# Nanobody variants against a bacterial HicB-like antitoxin

The target is a bacterial protein containing a HicB-like antitoxin domain.

Target sequence: MRYTVIIEKGKTSYGAYVPDLPGCVAVAETEEDVTTLIKEAIEFHIEMIKEEGKHIPKRKTKFLELEVA

Starting nanobody, numbered sequentially along the chain: DVQLVESGGGLVQPGGSLRLSCAASGFTFSKASMGWFRQAPGKEREFIGAISAKLGGTYYAVSEKGRFTISRDNSKNTLYLQMNSLRPEDTAVYYCAAKVQNPGSDNPDDFTLYWGQGTLVTVSS

Predicted starting complex, target first:
């Protein structure tokens, strides 16, 4: 299964979050590390949802870049 | 057999502090990412945070460390959750979980998540 991940570059770190899984976030000093951590966070969230016997949220977000002046 | 046993729960006053422990056995503790969850009465279980075995750092469901801190002691095979400035809304059963790579697999994406039985934390005047 696949989820959209948003990575935000800060002054000293990278933040990542998953729009379709509220509360699924991670922070690290590099983009590579935050990518690893957000994957783990997604895995924990999905297994939590399964443990509760609920439907796993489907991806409803999409990345789009639009050029403007 | 993988076993996770939480302890340290109990009754605490608002503003107080409590440290939960999760004693682990049946797997190589230092190689498993581990996390904390909670479930308040009548609510869905929610993720609090985890410590990554691969990177060694902690991460939390909120954007920064707040009142809760996750740590581990590999010599005692124990994961901890330090909770400060407790509020009545923190009343919940707290669970630890471990992401354990399946036996005979060299693929880190081939894992089983194990759950403890939970420890009750009640925050009340």
């Amino acid at each position: 299964m696949r989820y959209t991940v948003i990575i935000e570059k800060g002054k000293t770190s990278y933040g990542a979050y998953v729009p379709d899984l509220p509360g699924c976030v991670a922070v690290a000093e590099t983009e590579e590390d935050v990518t690893t951590l957000i994957k783990e966070a997604i895995e924990f969230h999905i297994e939590m949802i399964k443990e509760e016997g609920k439907h796993i949220p489907k991806r409803k977000t999409k990345f789009l870049e639009l050029e403007v002046a | 057999d993988v076993q996770l046993v939480e302890s340290g729960g109990g009754l605490v006053q608002p503003g107080g502090s409590l440290r939960l422990s999760c004693a682990a056995s049946g797997f190589t503790f230092s190689k498993a990412s581990m996390g904390w969850f909670r479930q308040a009465p009548g609510k869905e279980r929610e993720f609090i945070g985890a410590i990554s075995a691969k990177l060694g750092g902690t991460y939390y469901a909120v954007s920064e460390k707040g009142r809760f801190t996750i740590s581990r002691d590999n010599s005692k095979n124990t994961l901890y959750l330090q909770m400060n400035s407790l509020r009545p809304e923190d009343t919940a059963v707290y669970y630890c979980a471990a992401k354990v790579q399946n036996p005979g697999s060299d693929n880190p994406d081939d894992f089983t998540l194990y759950w403890g039985q939970g420890t009750l934390v009640t925050v009340s005047s």

All structures and binding outcomes here are computational predictions, not measurements.

Trial 1. The starting binder receives M34→L in CDR1, S52→N in CDR2 and L113→I in CDR3. M34 grazes target F44, S52 hydrogen-bonds to target E40, and L113 rests against target F44 and E47. With these substitutions, predicted association improves, and the variant becomes the current lead. L34 and I113 keep their predecessors' contacts, while N52 retains the hydrogen bond and adds packing against target L37 and E40. Binder A97 and K99 now meet target F44, although binder E44, R45 and A50 lose some packing. Asparagine's longer reach may help, but its contribution is not isolated.

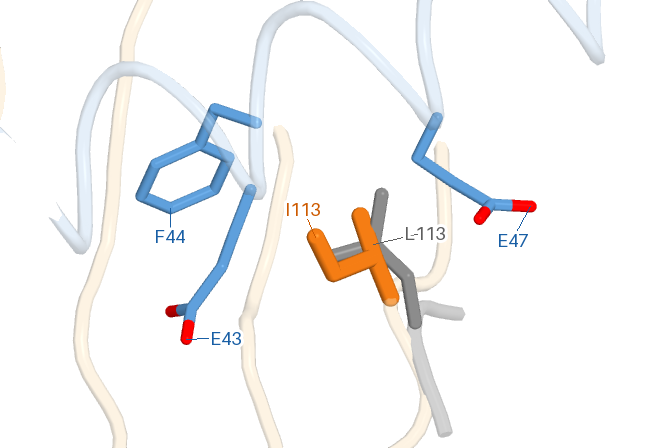
Binder L113→I beside target E43, F44 and E47, with the old side chain gray, the new one orange and target residues blue. Dashes in these pictures mark polar contacts in a single prediction; the description keeps to bonds found in a majority of the models.

Trial 2. S33→R in CDR1 and N52→H replace binder residues that hydrogen-bond to target E40 and touch target F44 and L37, respectively. Applied to the current lead, the pair is predicted to be highly detrimental to binding. No reliable bound structure emerges, so the new contacts are unknown. Larger side chains may not fit around target E40, even when their charge complements it.

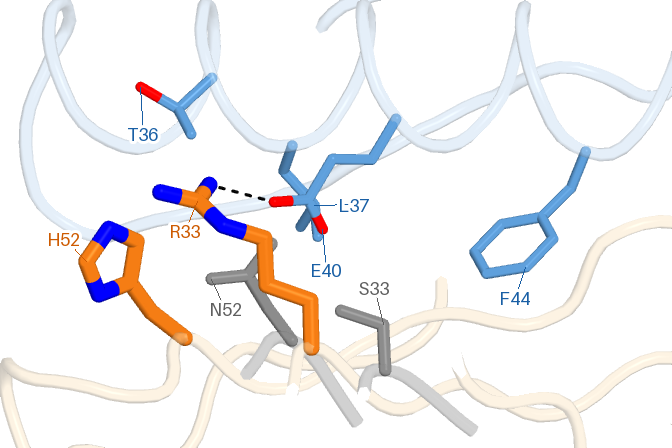
Binder S33→R and N52→H with target T36, L37, E40 and F44.

Trial 3. N52→K and Y59→I in CDR2 accompany A98→Y in CDR3. Binder N52 and Y59 both hydrogen-bond to target E40, Y59 also lies against target A26 and L37, and A98 skims target F44. Predicted affinity is far lower than that of the current lead. The variant cannot be placed with confidence. Isoleucine cannot replace the tyrosine hydroxyl, and either of the other substitutions could cause crowding.

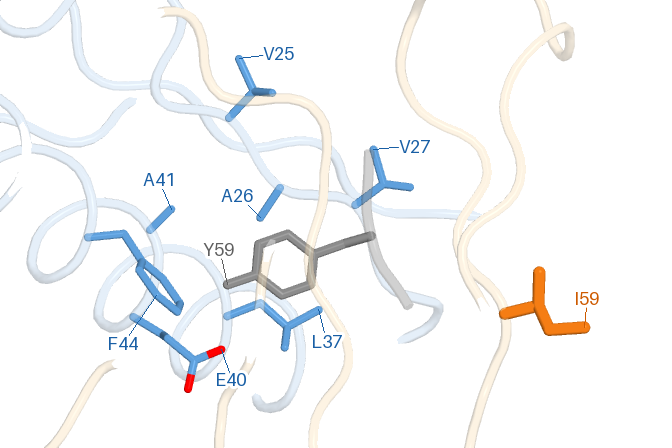
Binder Y59→I, overlaid on the current lead's pose, near target A26, L37 and E40.

Trial 4. The binder takes A50→V and L55→F in CDR2 and F111→A in CDR3. A50 brushes target F44, L55 sits against target D33, T36 and L37, and F111 contacts target E43. With these changes, modelled association deteriorates sharply. The bound arrangement is uncertain. A rigid ring may fit the target helix less well than leucine, while alanine probably falls short of target E43.

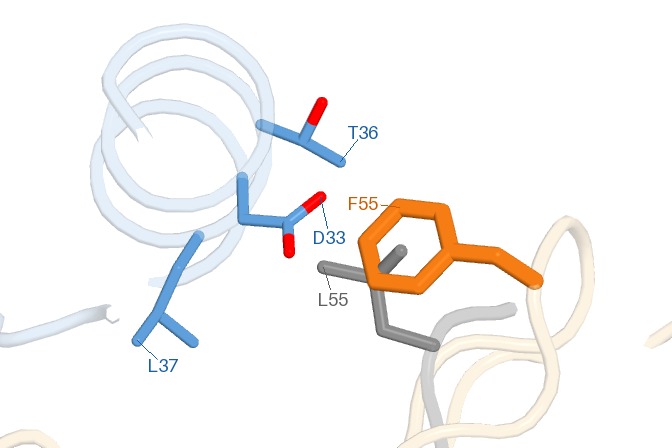
Binder L55→F beside target D33, T36 and L37.

Trial 5. A50→F enlarges a binder residue at the edge of target F44, and L55→R replaces the leucine against target D33, T36 and L37. The combination is predicted to be strongly detrimental to binding. F50 reaches target L37, E40, A41 and F44, but R55 finds no stable partner. Binder N52 and Y59 lose their hydrogen bonds to target E40, and N52 leaves target L37. The added aromatic packing apparently cannot compensate for this disruption of CDR2 contacts.

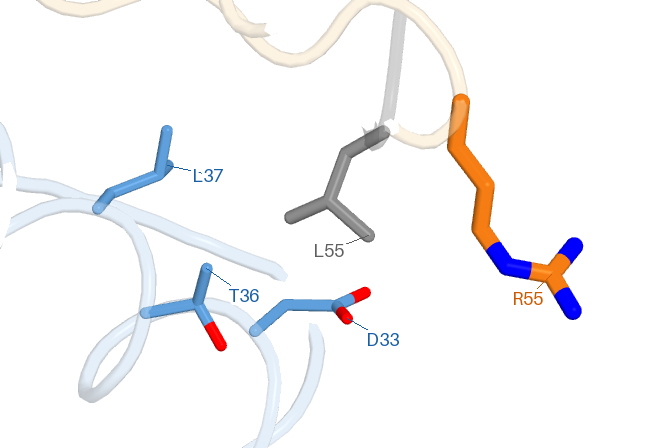
Binder L55→R beside target D33, T36 and L37.

Trial 6. N52→V, L55→N and Y59→F alter binder residues that all touch target L37, with N52 and Y59 also hydrogen-bonding to target E40. Computed affinity falls far below that of the current lead, and no dependable complex is obtained. Valine and phenylalanine side chains cannot donate those hydrogen bonds, and asparagine offers less nonpolar surface than leucine, so polarity is probably misplaced across the loop.

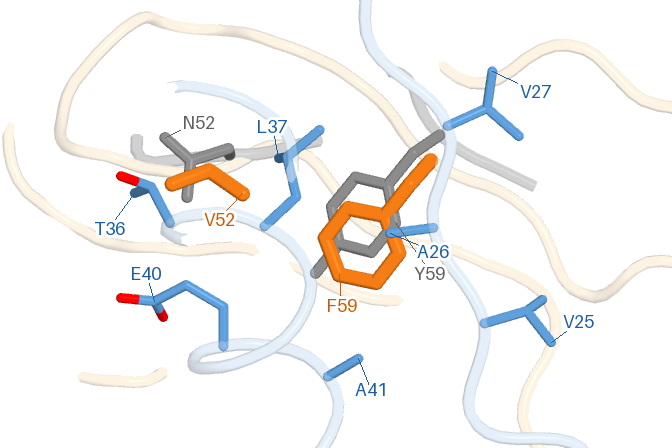
Binder Y59→F and N52→V near target A26, T36, L37 and E40.

Trial 7. The substitutions are N52→D, Y59→I and F111→L. Binder N52 and Y59 donate hydrogen bonds to target E40, while F111 leans on target E43. With this set, predicted association becomes much weaker. The new contacts cannot be assigned, but aspartate would put a negative charge beside target E40 just as the tyrosine hydroxyl is removed.

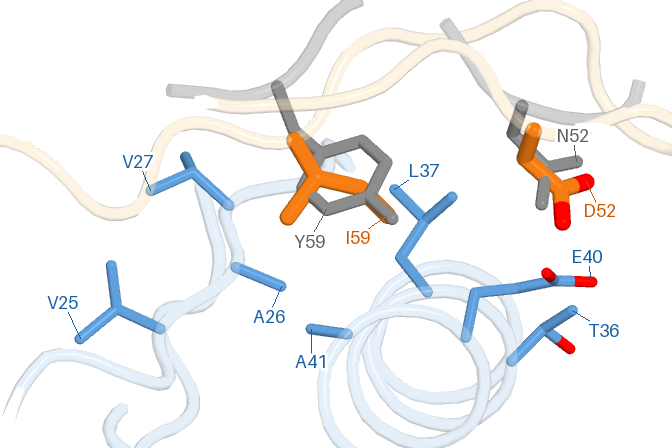
Binder Y59→I and N52→D near target A26, T36, L37 and E40.

Trial 8. The binder receives S33→L, A53→H in CDR2 and D109→Q in CDR3. S33 hydrogen-bonds to target E40, which A53 only grazes, and D109 forms a salt bridge with target K39 while lying near the like-charged target E43. These substitutions are predicted to impair binding severely, leaving no credible bound orientation. Losing the serine hydroxyl and the salt bridge may outweigh any relief of charge repulsion.

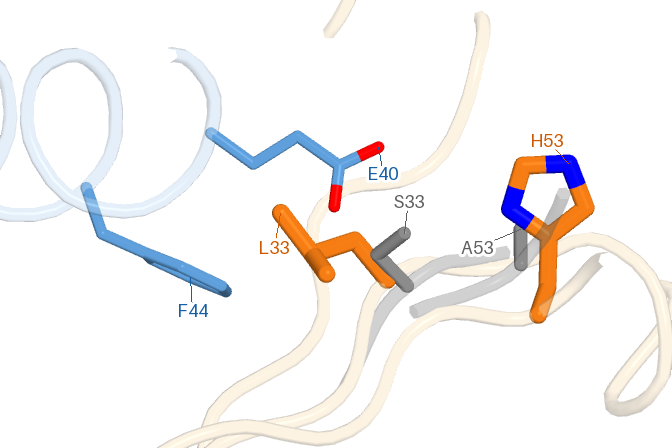
Binder S33→L and A53→H with target E40 and F44.

Trial 9. G57→L in CDR2 and N102→D in CDR3 change binder residues that have no persistent contact with the target. Predicted affinity is higher, and this variant becomes the current lead. L57 now packs against target D33, whereas D102 still lacks a steady partner. Leucine plausibly extends the surface that neighboring binder L55 covers on the helix, although an indirect effect of D102 cannot be excluded.

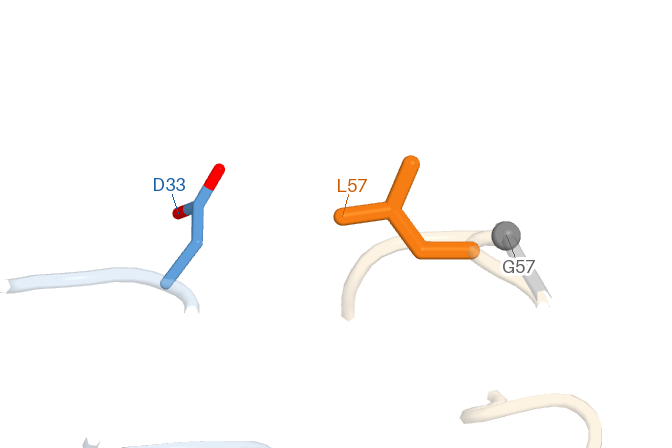
Binder G57→L beside target D33.

Trial 10. N52→K, L55→N and A98→L are combined. Binder N52 engages target L37 and E40, L55 covers target D33, T36 and L37, and A98 lightly touches target F44. With these substitutions, modelled association deteriorates greatly, and the binder's position is unresolved. Lysine may be too long to reproduce the asparagine hydrogen bond, and a polar residue at position 55 may pack poorly against target L37.

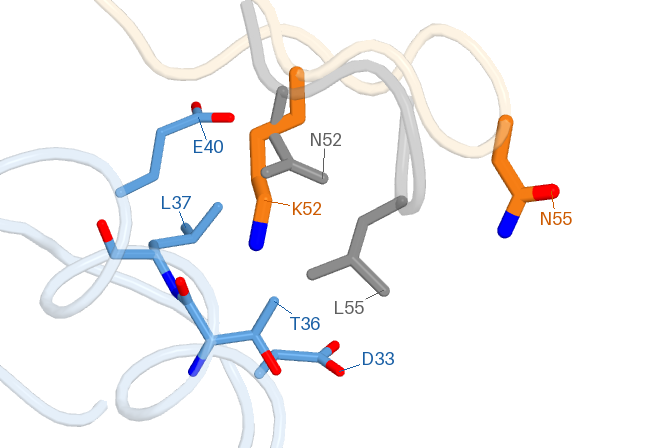
Binder N52→K and L55→N, overlaid on the current lead's pose, with target D33, T36, L37 and E40.

Trial 11. N52→G removes the binder side chain that meets target L37 and E40, and I113→S shortens the one against target F44 and E47. The pair is predicted to be very detrimental to binding. No trustworthy geometry is available. Smaller residues probably leave both patches underfilled, and glycine may also make CDR2 more flexible.

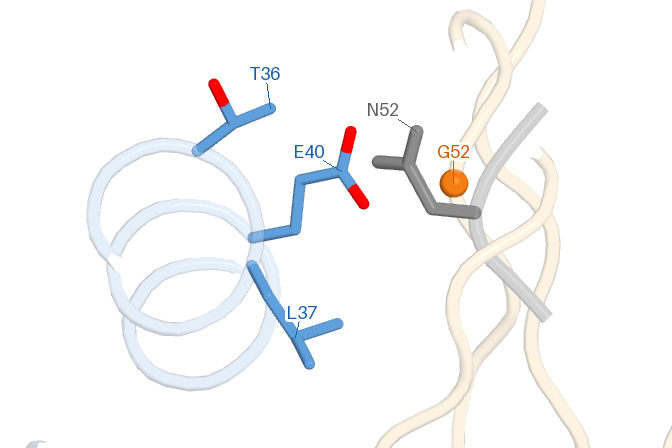
Binder N52→G beside target T36, L37 and E40.

Trial 12. L55→I and L57→K replace binder leucines that both touch target D33, with L55 also reaching target T36 and L37. Predicted affinity is lower than that of the current lead, which is retained. I55 keeps the same partners, while K57 trades packing on target D33 for a salt bridge with target E29. That ion pair may be worth less than the lost packing, though the different branching of isoleucine could also contribute.

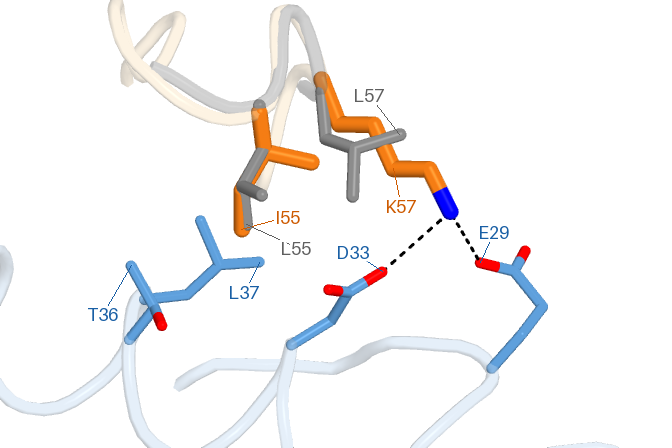
Binder L55→I and L57→K with target E29, D33, T36 and L37.

Trial 13. S33→R, L57→R and Y59→R introduce arginines where binder S33 and Y59 hydrogen-bond to target E40 and L57 touches target D33. With these changes, computed association weakens drastically, and no well-defined complex results. Although this target surface is acidic, positive charge seems unable to stand in for side chains of suitable size and shape.

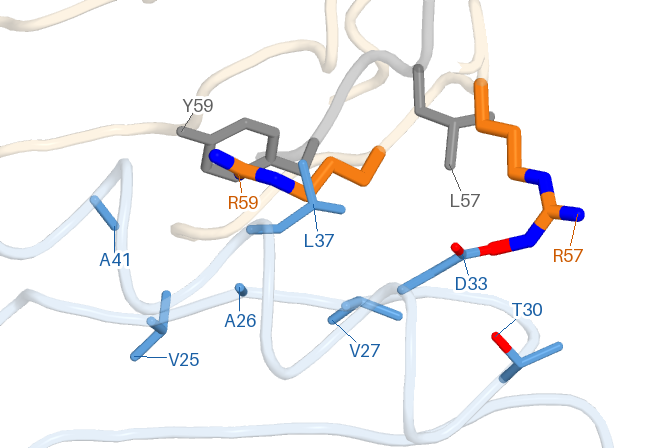
Binder Y59→R and L57→R near target A26, T30, D33 and L37.

Trial 14. S33→R and Y59→I are joined by K99→Y in CDR3. Binder S33 and Y59 hydrogen-bond to target E40, while K99 lies along target F44 and forms salt bridges with target E40 and E43. The set is predicted to harm binding greatly. Its contacts remain uncertain, but dismantling much of the polar network around target E40 is a likely cause.

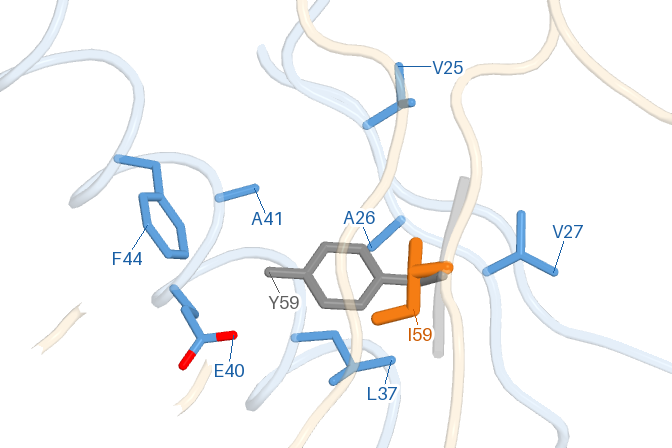
Binder Y59→I, overlaid on the current lead's pose, near target A26, L37, E40 and F44.

Trial 15. N52→T, L55→V and Y59→F are fairly conservative changes to the binder residues around target L37, of which N52 and Y59 also bond to target E40. Expected affinity is far below that of the current lead, with no reliable placement of the binder. Threonine and valine may lack the necessary reach, and phenylalanine preserves the ring without its hydrogen-bonding hydroxyl.

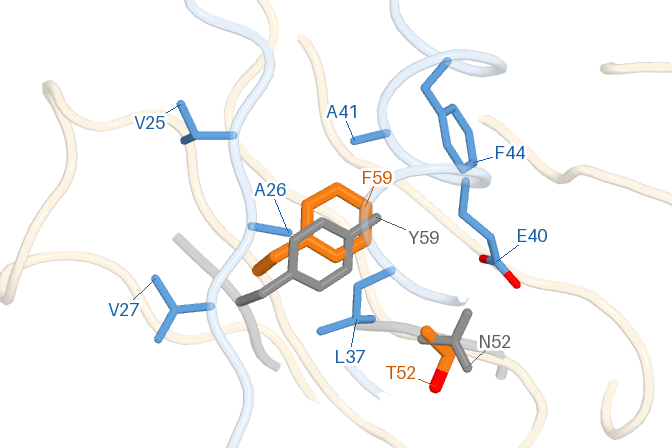
Binder Y59→F and N52→T near target A26, L37, E40 and F44.

Trial 16. Y59→R and F111→K exchange aromatic binder residues for basic ones. Y59 contacts target A26, L37 and E40, and F111 rests on target E43. With this pair, predicted association declines steeply. The bound structure is too uncertain to interpret, but flexible charged chains may be poor replacements for the packing surfaces of rings, even beside glutamates.

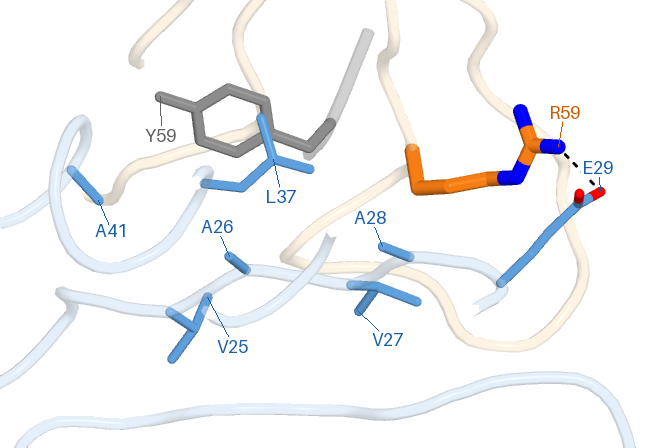
Binder Y59→R near target A26, E29, L37 and A41.

Trial 17. N52→S restores the starting serine, alongside L57→E and, in CDR3, N107→D. Binder N52 contacts target L37 and E40, L57 touches target D33, and N107 has no lasting partner. Together they are predicted to be highly detrimental to binding. S52 keeps the hydrogen bond to target E40 without asparagine's packing, E57 sits near the like-charged target D33, and D107 remains unengaged. Binder Y59 also loses its hydrogen bond to target E40. Repulsion and looser packing probably act together.

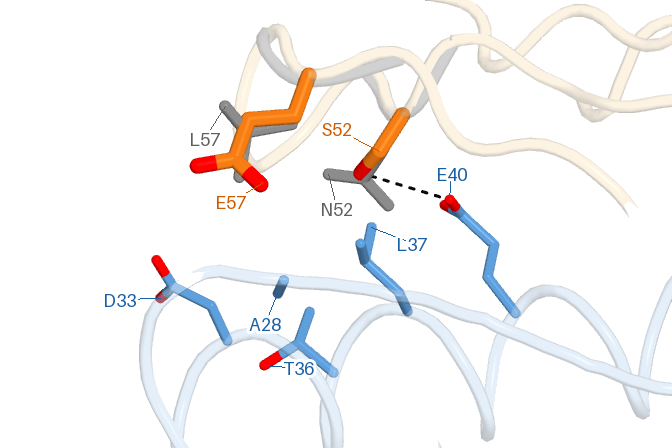
Binder N52→S and L57→E with target D33, T36, L37 and E40.

Trial 18. The binder takes S33→D, L55→Y and F111→H. S33 contacts target E40 and F44, L55 lies against target D33, T36 and L37, and F111 meets target E43. Predicted affinity is much lower than that of the current lead, and no convincing binding mode is found. Aspartate could repel target E40 and tyrosine could crowd the helix, but the individual effects cannot be separated.

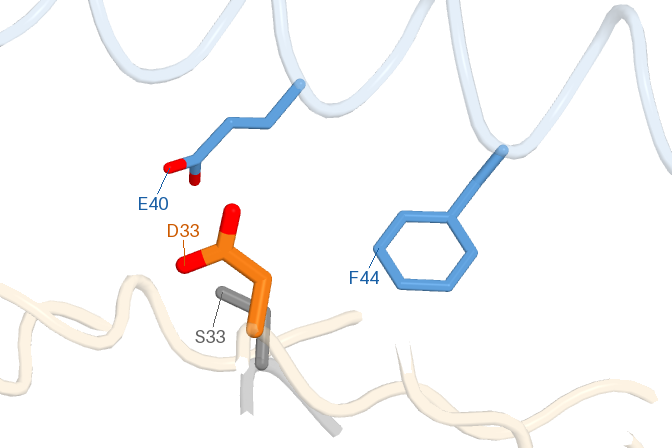
Binder S33→D beside target E40 and F44.

The best design overall is the variant from trial 9, carrying M34→L, S52→N, G57→L, N102→D and L113→I. It is predicted to bind far better than the starting nanobody, and its interface is modelled with moderate confidence.

Final sequence: DVQLVESGGGLVQPGGSLRLSCAASGFTFSKASLGWFRQAPGKEREFIGAINAKLGLTYYAVSEKGRFTISRDNSKNTLYLQMNSLRPEDTAVYYCAAKVQDPGSDNPDDFTIYWGQGTLVTVSS

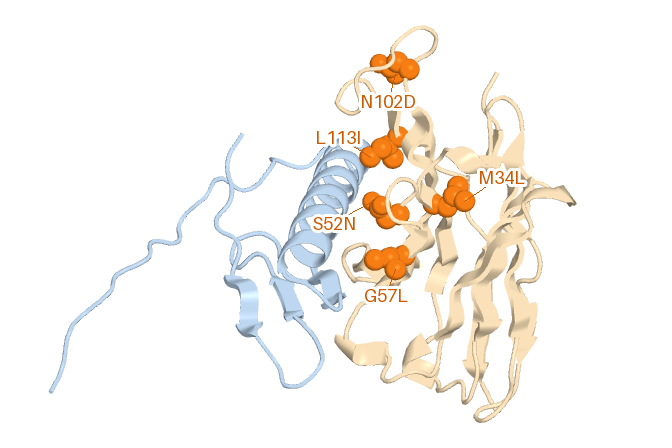
The whole final complex, with the target pale blue, the binder pale orange and side chains that differ from the start as orange spheres.

The predictions favor a binder that follows the target helix from D33 to E52, combining close packing with well-placed polar groups. Target E40 is central, accepting hydrogen bonds from binder S33, N52 and Y59 and pairing with K99, which also bridges to target E43. The preferred side chains are a small hydroxyl-bearing one at binder position 33, an amide at 52, a phenol at 59 and a long basic one at 99. Leucines at binder positions 55 and 57 cover the helix near target D33, while hydrophobic F111 and I113 cover target E43, F44 and E47. Binder D109 pairs with target K39. Framework residues F37, E44, R45, F47 and W115 of the binder complete the interface, but none is varied here.

The predictions disfavor bulky or acidic replacements near target E40, loss of its hydrogen-bond donors, charged residues in place of the CDR2 leucines, and added positive charge at the expense of packing. Because every trial combines substitutions, these preferences are inferred from groups of changes and are less certain for any single position.